Client: My target is a DUF5753 domain-containing protein from Saccharopolyspora kobensis, and I have a 67-residue minibinder for it.

Target sequence: MRPMLVPGLLQTRGYTRALLPKLGVQADQIERYVNVRQVRQGILTQSDPVELIAYFDEAAFARSVGGPSVMAEQLRHLASAAERANITPRVIPFSAGAHTAMSGGFSVIEFIRDSPVAHVEQRHSGAFLSEKEDVQPFLDAIEILDEVALNQDDSLEVIESYVAKHESQE

Starting design: QPFFVMVIKLPGRLPIEKIKDFLKKFEKAIEEIEENADPDDADDLIAELEQEFIEELAEMAMEEAQQ

In silico complex, binder last:
Amino acid sequence: MRPMLVPGLLQTRGYTRALLPKLGVQADQIERYVNVRQVRQGILTQSDPVELIAYFDEAAFARSVGGPSVMAEQLRHLASAAERANITPRVIPFSAGAHTAMSGGFSVIEFIRDSPVAHVEQRHSGAFLSEKEDVQPFLDAIEILDEVALNQDDSLEVIESYVAKHESQE
Amino acid sequence: QPFFVMVIKLPGRLPIEKIKDFLKKFEKAIEEIEENADPDDADDLIAELEQEFIEELAEMAMEEAQQ
Repeated sequence: MRPMLVPGLLQTRGYTRALLPKLGVQADQIERYVNVRQVRQGILTQSDPVELIAYFDEAAFARSVGGPSVMAEQLRHLASAAERANITPRVIPFSAGAHTAMSGGFSVIEFIRDSPVAHVEQRHSGAFLSEKEDVQPFLDAIEILDEVALNQDDSLEVIESYVAKHESQE
Repeated sequence: QPFFVMVIKLPGRLPIEKIKDFLKKFEKAIEEIEENADPDDADDLIAELEQEFIEELAEMAMEEAQQ
């Protein structure tokens, strides 16, 4: 499984820069990739932005990617991004004890006037699923996540607690 | 293993033909990684490619919505 525990759309430059060598990106390409990822984040802040809901396993906040200062900055950015109406981070707390919905990361892309598409991360490949019967299990998993994940306010409290934790280790 | 789940809601509709084109490019890029890359690196390269594909798809859908 990947060291990437924060979606690229929500990454700070420092977090991305720390992550890319672990993903095999060569040193002379790092700043180019960082810049591209930052530019793409504009879809969250432009007029009529995409809506993003991100469910995080609480364990993702404990790992100090790039060291405590970089991780604290990343988590502060996540909390700040949530001030926007179109960005909703939700924390799946350690106490949730989830099962099938926790077997691995996935993404769902929803369209206003079309059926959603799911992308499932697998060991050696990704899969894009667009047939209703293939996508439905992931939609069902999201309903479970909505029930077990903390609400937005409680999620922000958890995120802020990890900010403080990493800052204490700077 | 820690993870995240992402739901992205796009204001526009991405044409099915563009989705098919991206799927073909994605599958070809994965095959090239599997055939040519060091097996120790292949999973990480594929994960990076998947993230870039999702971001690019979202960007294209936003451009379509602005028409």

How does the binder sit?

Consultant: Its N-terminal segment runs between two target strands, hydrogen bonding through the backbone to Glu51, Ile53 and Tyr55 on one side and Phe106, Val108 and Glu110 on the other. Its first helix touches target Phe128, while the second brings acidic side chains to target Arg37 and Arg40. Every structure and effect I describe is computed, not measured, with each effect resting on how a prediction model rates the interface.

Client: Take the start as the parent sequence. What about methionine in place of binder Leu10, which lies against target Val50, Ile109 and Phe111?

Consultant: That is predicted to be neutral. Methionine loses Val50 but keeps the other contacts and adds a backbone hydrogen bond with target Ile112. This hydrophobic patch seems to accept different shapes.

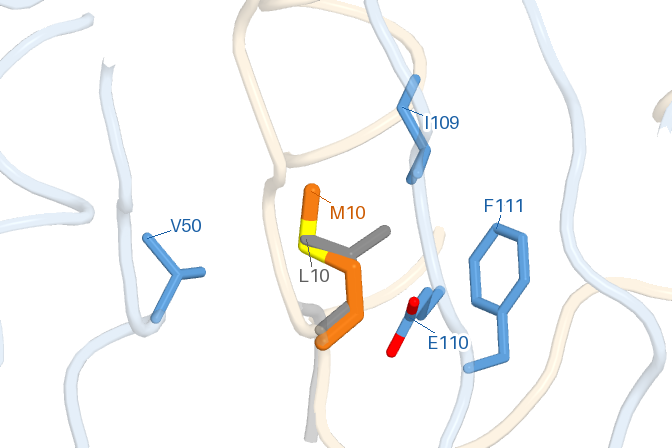
Methionine (orange) in place of binder Leu10 (gray), with target Val50, Ile109 and Phe111 in blue. In every panel, a dashed line is a polar contact in that particular model; the text goes by what most predictions agree on, which may be fewer bonds.

Client: And isoleucine in place of binder Val5, which touches target Tyr55, Phe106 and Leu145?

Consultant: Predicted binding is about the same. Isoleucine meets the same residues and keeps the backbone bond to Tyr55, so its extra carbon apparently adds little.

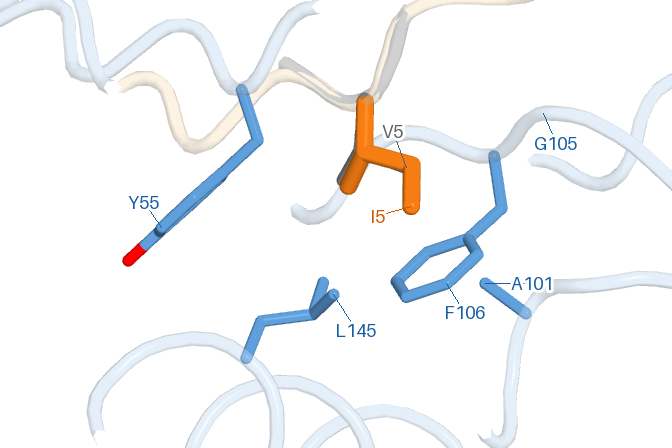
Isoleucine in place of binder Val5, with target Tyr55, Phe106 and Leu145.

Client: Suppose the binder has serine in place of Gln1, isoleucine in place of Phe4, arginine in place of Asp43 and leucine in place of Glu48. The originals touch target Met1, the Met4 to Pro7 loop plus Phe56, Arg123 and Tyr33, respectively.

Consultant: Together they are predicted to be neutral. Ser1 only grazes the target, Ile4 retains target Leu5, Pro7 and Phe56, and Leu48 reaches target Leu23. Arg43 sits near the like charge of target Arg2, so gains and losses may cancel.

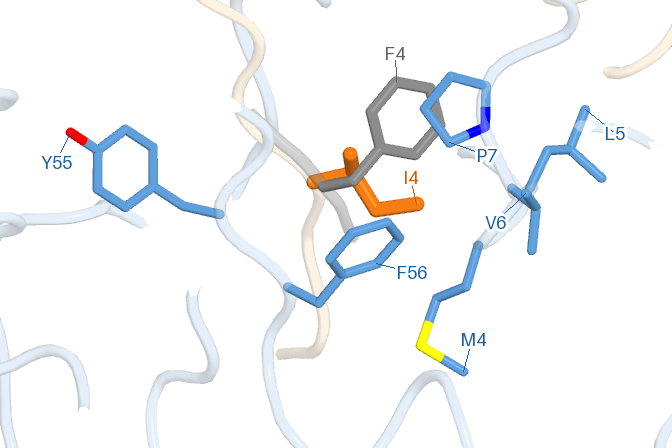
Isoleucine in place of binder Phe4, with target Leu5, Pro7 and Phe56.

Client: What about threonine in place of Phe4, leucine in place of Met6, tryptophan in place of Phe53 and threonine in place of Glu55? Binder Met6 touches target Pro7, Leu52 and Ser107, Phe53 touches target Phe128, and Glu55 pairs with target Arg37 and Arg40.

Consultant: The prediction shows no real change. Thr4 hydrogen bonds to the backbone of target Leu5, Leu6 adds target Ala54, and Trp53 spreads onto target Ser107, Ile109 and His119. Those gains may offset the salt bridges that uncharged Thr55 gives up.

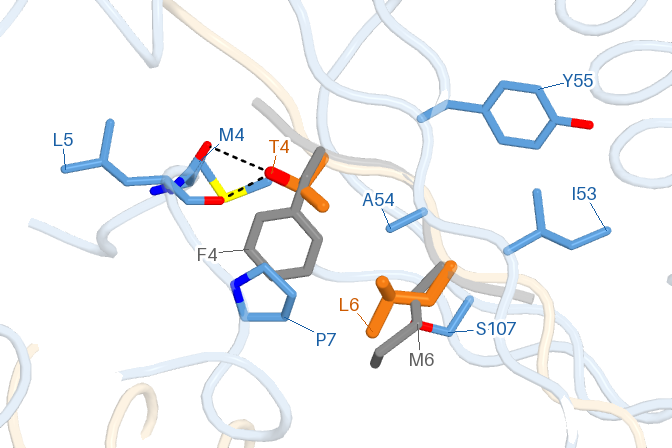
Threonine in place of binder Phe4 and leucine in place of Met6, with target Leu5, Pro7, Ala54 and Ser107.

Client: Binder Arg13 forms a salt bridge with target Asp114. What does tyrosine in place of Arg13 do?

Consultant: It is predicted to leave binding much as it is. The ring rests against target Arg113, which suggests that the salt bridge is dispensable or readily replaced.

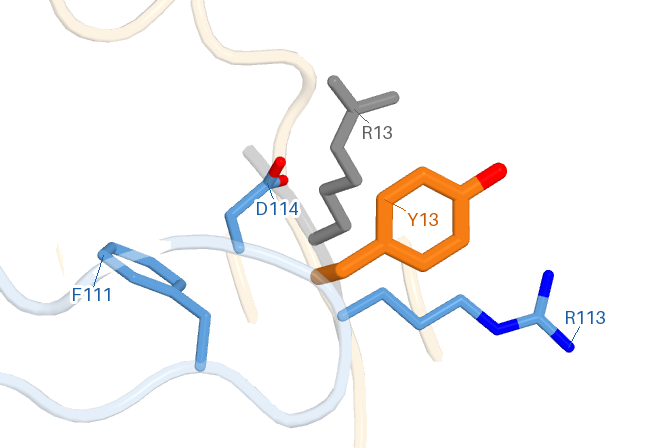
Tyrosine in place of binder Arg13, with target Arg113 and Asp114.

Client: Consider leucine in place of Phe3, tyrosine in place of Val7, phenylalanine in place of Leu23 and methionine in place of Phe53. Binder Phe3 touches target Ile92, Met102, Gly104 and Gly105, Val7 touches target Glu110 and Ile142, and the other two meet target Phe128.

Consultant: This design is predicted to be neutral. Leu3 keeps only Gly104 from that patch, while Tyr7 hydrogen bonds to Glu110 and adds target Ile53 and Val108, perhaps an even trade. Both helix positions still reach Phe128. The parent sequence remains the starting design.

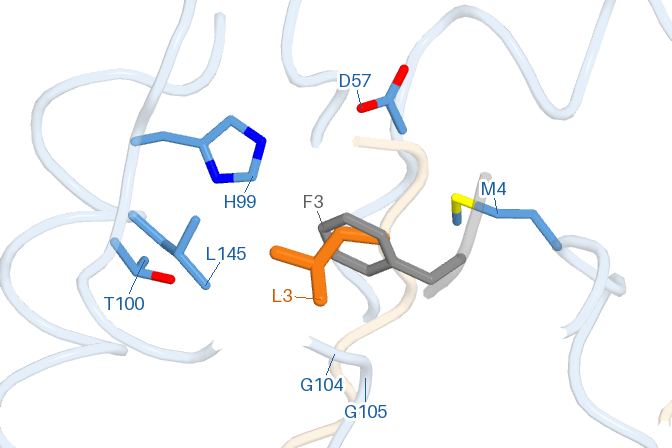
Leucine in place of binder Phe3, with target Asp57, Gly104 and Gly105.

Client: How about aspartate in place of binder Glu52, which only brushes target Tyr33 and Arg40?

Consultant: Binding is predicted to stay about level. Asp52 forms a salt bridge with Arg40, but binder Glu55 loses its bridge to target Arg37. The charge pairing seems merely to be redistributed.

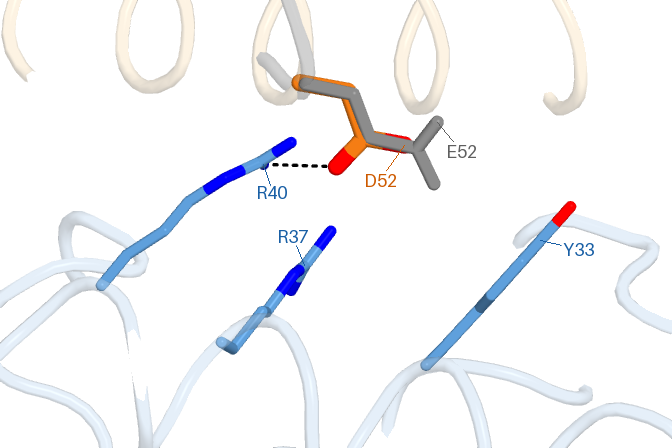
Aspartate in place of binder Glu52, with target Tyr33, Arg37 and Arg40.

Client: And glutamine in place of binder Met6, the strand residue against target Pro7, Leu52 and Ser107?

Consultant: That is predicted to strengthen binding, and it becomes the parent sequence. Gln6 keeps the backbone bonds to target Phe106 and Val108 and adds a hydrogen bond to Ser107. Its amide probably gives that hydroxyl a partner that methionine and leucine cannot match.

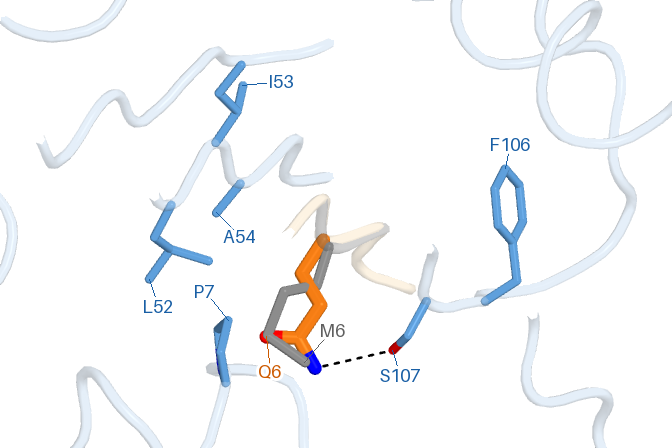
Glutamine in place of binder Met6, with target Pro7, Leu52 and Ser107.

Client: What about alanine in place of binder Gly12, a loop residue that skims target Phe111 and Arg113?

Consultant: No appreciable effect is predicted. Alanine only grazes Phe111, so the added methyl group seems to have little to engage.

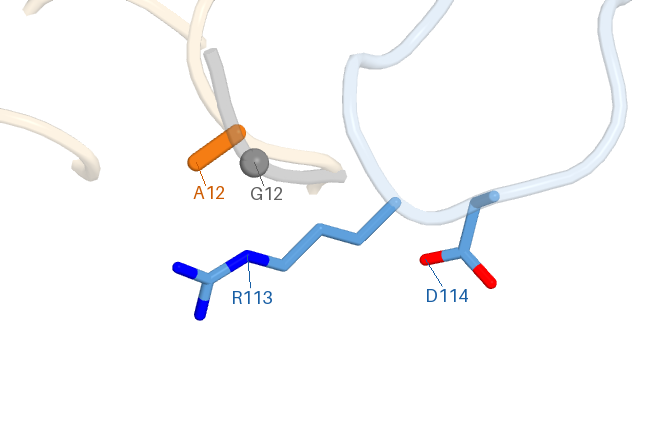
Alanine in place of binder Gly12, with target Arg113 and Asp114.

Client: And proline in place of binder Val5, beside target Tyr55, Phe106 and Leu145?

Consultant: This is predicted to be neutral, so the parent sequence keeps valine. Proline retains Phe106, Leu145 and the backbone bond to Tyr55, presumably through its carbonyl, and gains target Met102. Binder Pro2 shifts from target Ala59 and Ala60 toward Met4 and Leu5, apparently without net benefit.

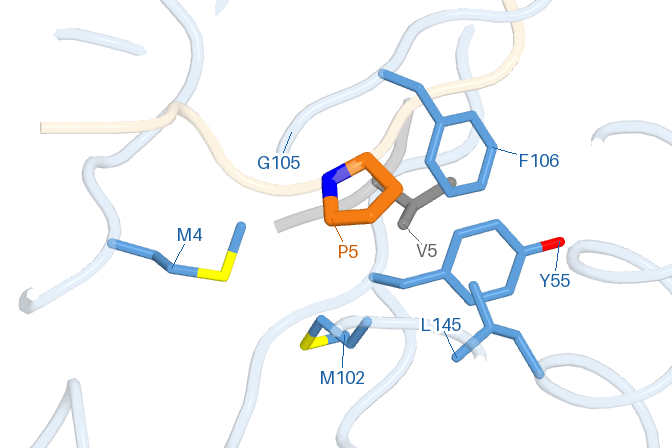
Proline in place of binder Val5, with target Tyr55, Met102, Phe106 and Leu145.

Client: What happens with tryptophan in place of binder Phe4, which fits against target Met4, Leu5, Val6, Pro7 and Phe56?

Consultant: It is predicted to impair binding and is not kept. The binder cannot be placed reliably, so there are no contacts to interpret. Since isoleucine and threonine are tolerated in combinations, the larger ring may simply lack room.

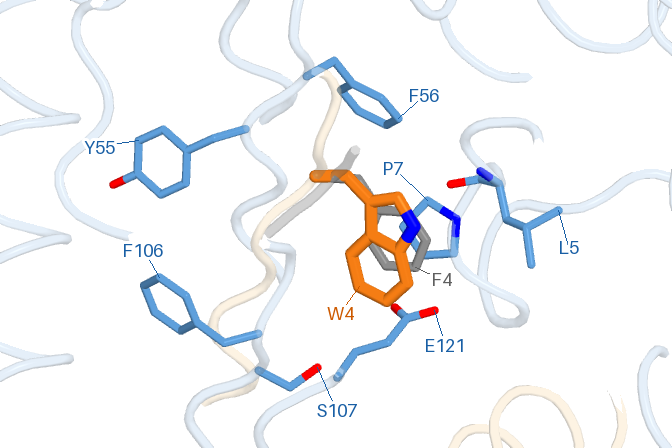
Tryptophan in place of binder Phe4, with target Leu5, Pro7 and Phe56.

Client: Take methionine in place of Val5 and isoleucine in place of Val7. The first binder valine touches target Tyr55, Phe106 and Leu145, the second target Glu110 and Ile142.

Consultant: That design is predicted to bind more weakly, and the parent sequence stands. Met5 loses its packing against Tyr55, while Ile7 gains Tyr55 and target Ile53. Binder Glu59 also loses its salt bridge to target Arg40. The contacts do not show which change is responsible.

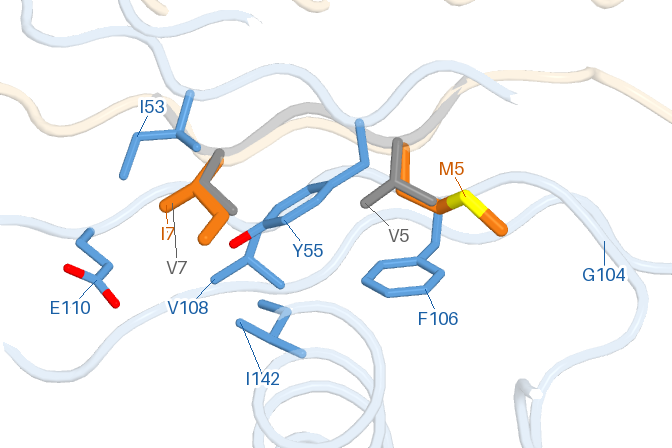
Methionine in place of binder Val5 and isoleucine in place of Val7, with target Ile53, Tyr55, Phe106 and Ile142.

Client: What about serine in place of Gln1 with proline in place of Val5? Binder Gln1 touches target Met1, and Val5 has the contacts just described.

Consultant: The pair is predicted to improve binding and enters the parent sequence. Ser1 makes a backbone hydrogen bond with target Gly105, Pro2 makes others with target Met4 and Leu5, and Pro5 nestles among target Pro3, Met102, Phe106 and Leu145. Binder Phe3 gives up its bond to target Asp57. Proline alone is predicted to be neutral, as is the earlier combination containing serine, so the two may cooperate to reseat the N-terminus.

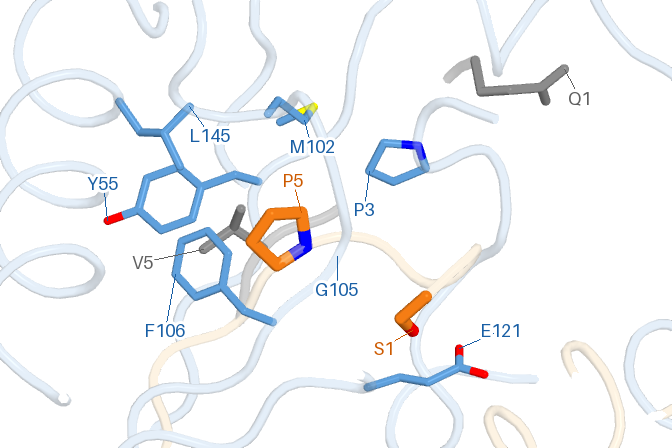
Proline in place of binder Val5 and serine in place of Gln1, with target Pro3, Met102, Gly105 and Phe106.

Client: Binder Glu59, on the second helix, pairs with target Arg40 and touches Ile43. What about tyrosine in place of Glu59?

Consultant: Tighter binding is predicted, and tyrosine is carried forward. It lies across target Val39, Arg40 and Ile43, while binder Glu55 picks up a salt bridge with Arg40. The ring probably covers this partly hydrophobic helix face better, leaving the charge to a neighbor.

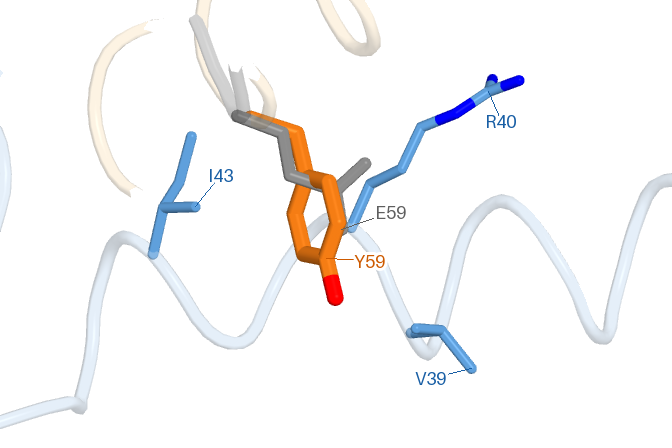
Tyrosine in place of binder Glu59, with target Val39, Arg40 and Ile43.

Client: Suppose we put leucine in place of Pro2 and serine in place of Phe53. Binder Pro2 touches target Met1 and Leu5 and bonds to the backbone of Met4 and Leu5, while Phe53 meets target Phe128.

Consultant: This is predicted to be deleterious, so neither is kept. Leu2 reaches target Arg2, Leu23 and Glu121 but loses the Met4 bond, and Ser53 still touches Phe128. A looser N-terminus or less hydrophobic cover at position 53 could each explain it.

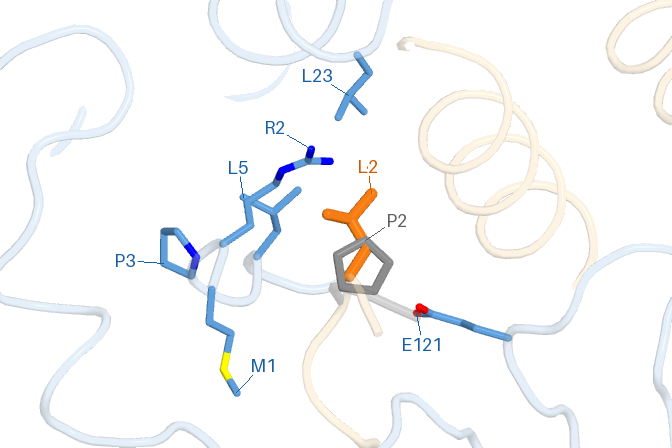
Leucine in place of binder Pro2, with target Arg2, Leu5, Leu23 and Glu121.

Client: How about valine in place of Phe4, valine in place of Leu10, asparagine in place of Asp44 and lysine in place of Gln66? Binder Phe4 now contacts target residues including Pro3, Pro7, Phe56 and Met102. Leu10 touches target Val50, Ile109 and Phe111, Asp44 meets target Leu23, and Gln66 brushes target Gln46.

Consultant: The set is predicted to be beneficial and becomes the parent sequence. Val4 makes a more compact contact with target Met4, Pro7, Tyr55 and Phe56, and the other three keep their partners. Binder Ile8 gains target Val50 and Ile109. Smaller side chains may let the strand settle, though no single change can take the credit.

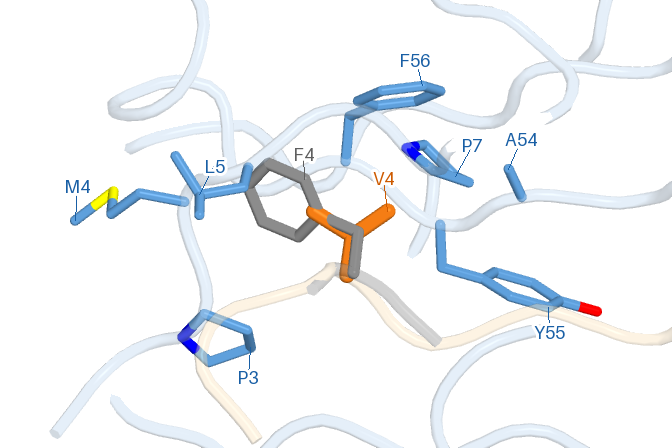
Valine in place of binder Phe4, with target Met4, Pro7, Tyr55 and Phe56.

Client: And proline in place of Ile8, valine in place of Ile19, serine in place of Leu23 and threonine in place of Asp43? Binder Ile8 touches target Leu9, Val50 and Ile109 and bonds to the backbone of Val108 and Glu110. Ile19 skims target Leu129, Leu23 meets target Phe128, and Asp43 has no steady partner.

Consultant: They are predicted to weaken binding sharply, and none is kept. Pro8 loses the Val108 bond, as expected of a residue without a backbone NH. Ser23 leaves Phe128, although Val19 reaches it, and Thr43 stays unengaged. Disrupted strand pairing is a likely cause, but the changes are not separated.

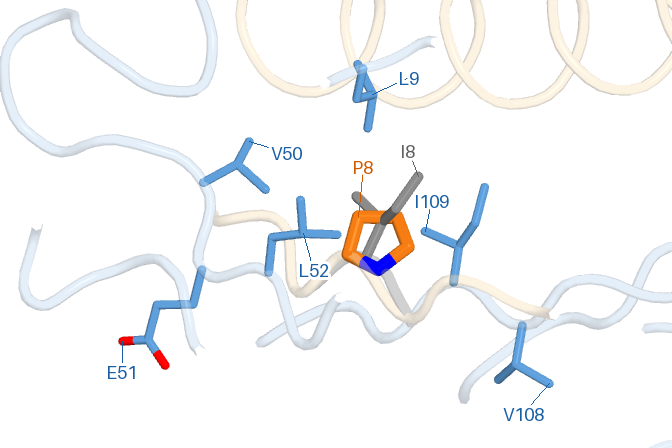
Proline in place of binder Ile8, with target Val50, Leu52, Val108 and Ile109.

Client: Which design is best overall?

Consultant: The parent sequence carrying Ser1, Val4, Pro5, Gln6, Val10, Asn44, Tyr59 and Lys66. It is predicted to bind far more tightly than the start, with a confidently modelled interface.

Final design: SPFVPQVIKVPGRLPIEKIKDFLKKFEKAIEEIEENADPDDADNLIAELEQEFIEELAYMAMEEAKQ

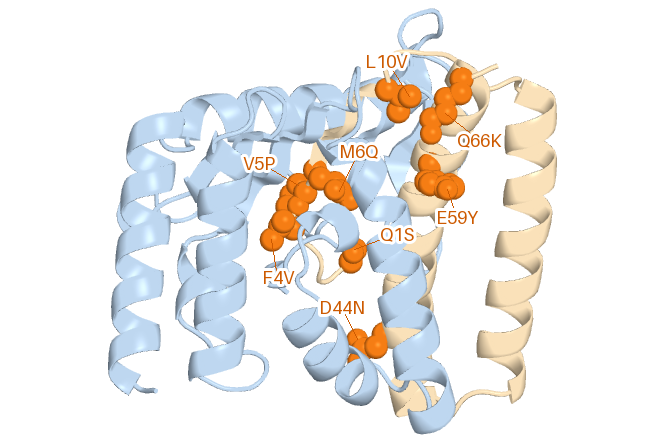
The final complex, with the target pale blue, the binder pale orange and side chains that differ from the start as orange spheres.

Client: So what does this target want from a binder?

Consultant: The predictions favor an extended segment, binder positions 5 to 10, paired through its backbone with both target strands. Along it they favor glutamine at 6 for target Ser107, and aliphatic residues at 8 and 10 for target Val50, Ile109 and Phe111. Ahead of it, Ser1 with Pro5 is favored, alongside Pro2 and a compact residue at 4.

On the helices, they favor tyrosine at 59 against target Val39, Arg40 and Ile43. The best model also keeps acidic residues at 48, 52, 55 and 56 facing target Arg37 and Arg40, and hydrophobic ones at 23 and 53 near target Ala127 and Phe128.

They disfavor tryptophan at 4. From combinations only, they also caution against proline at 8, methionine at 5 with isoleucine at 7, leucine at 2, and serine at 23 or 53.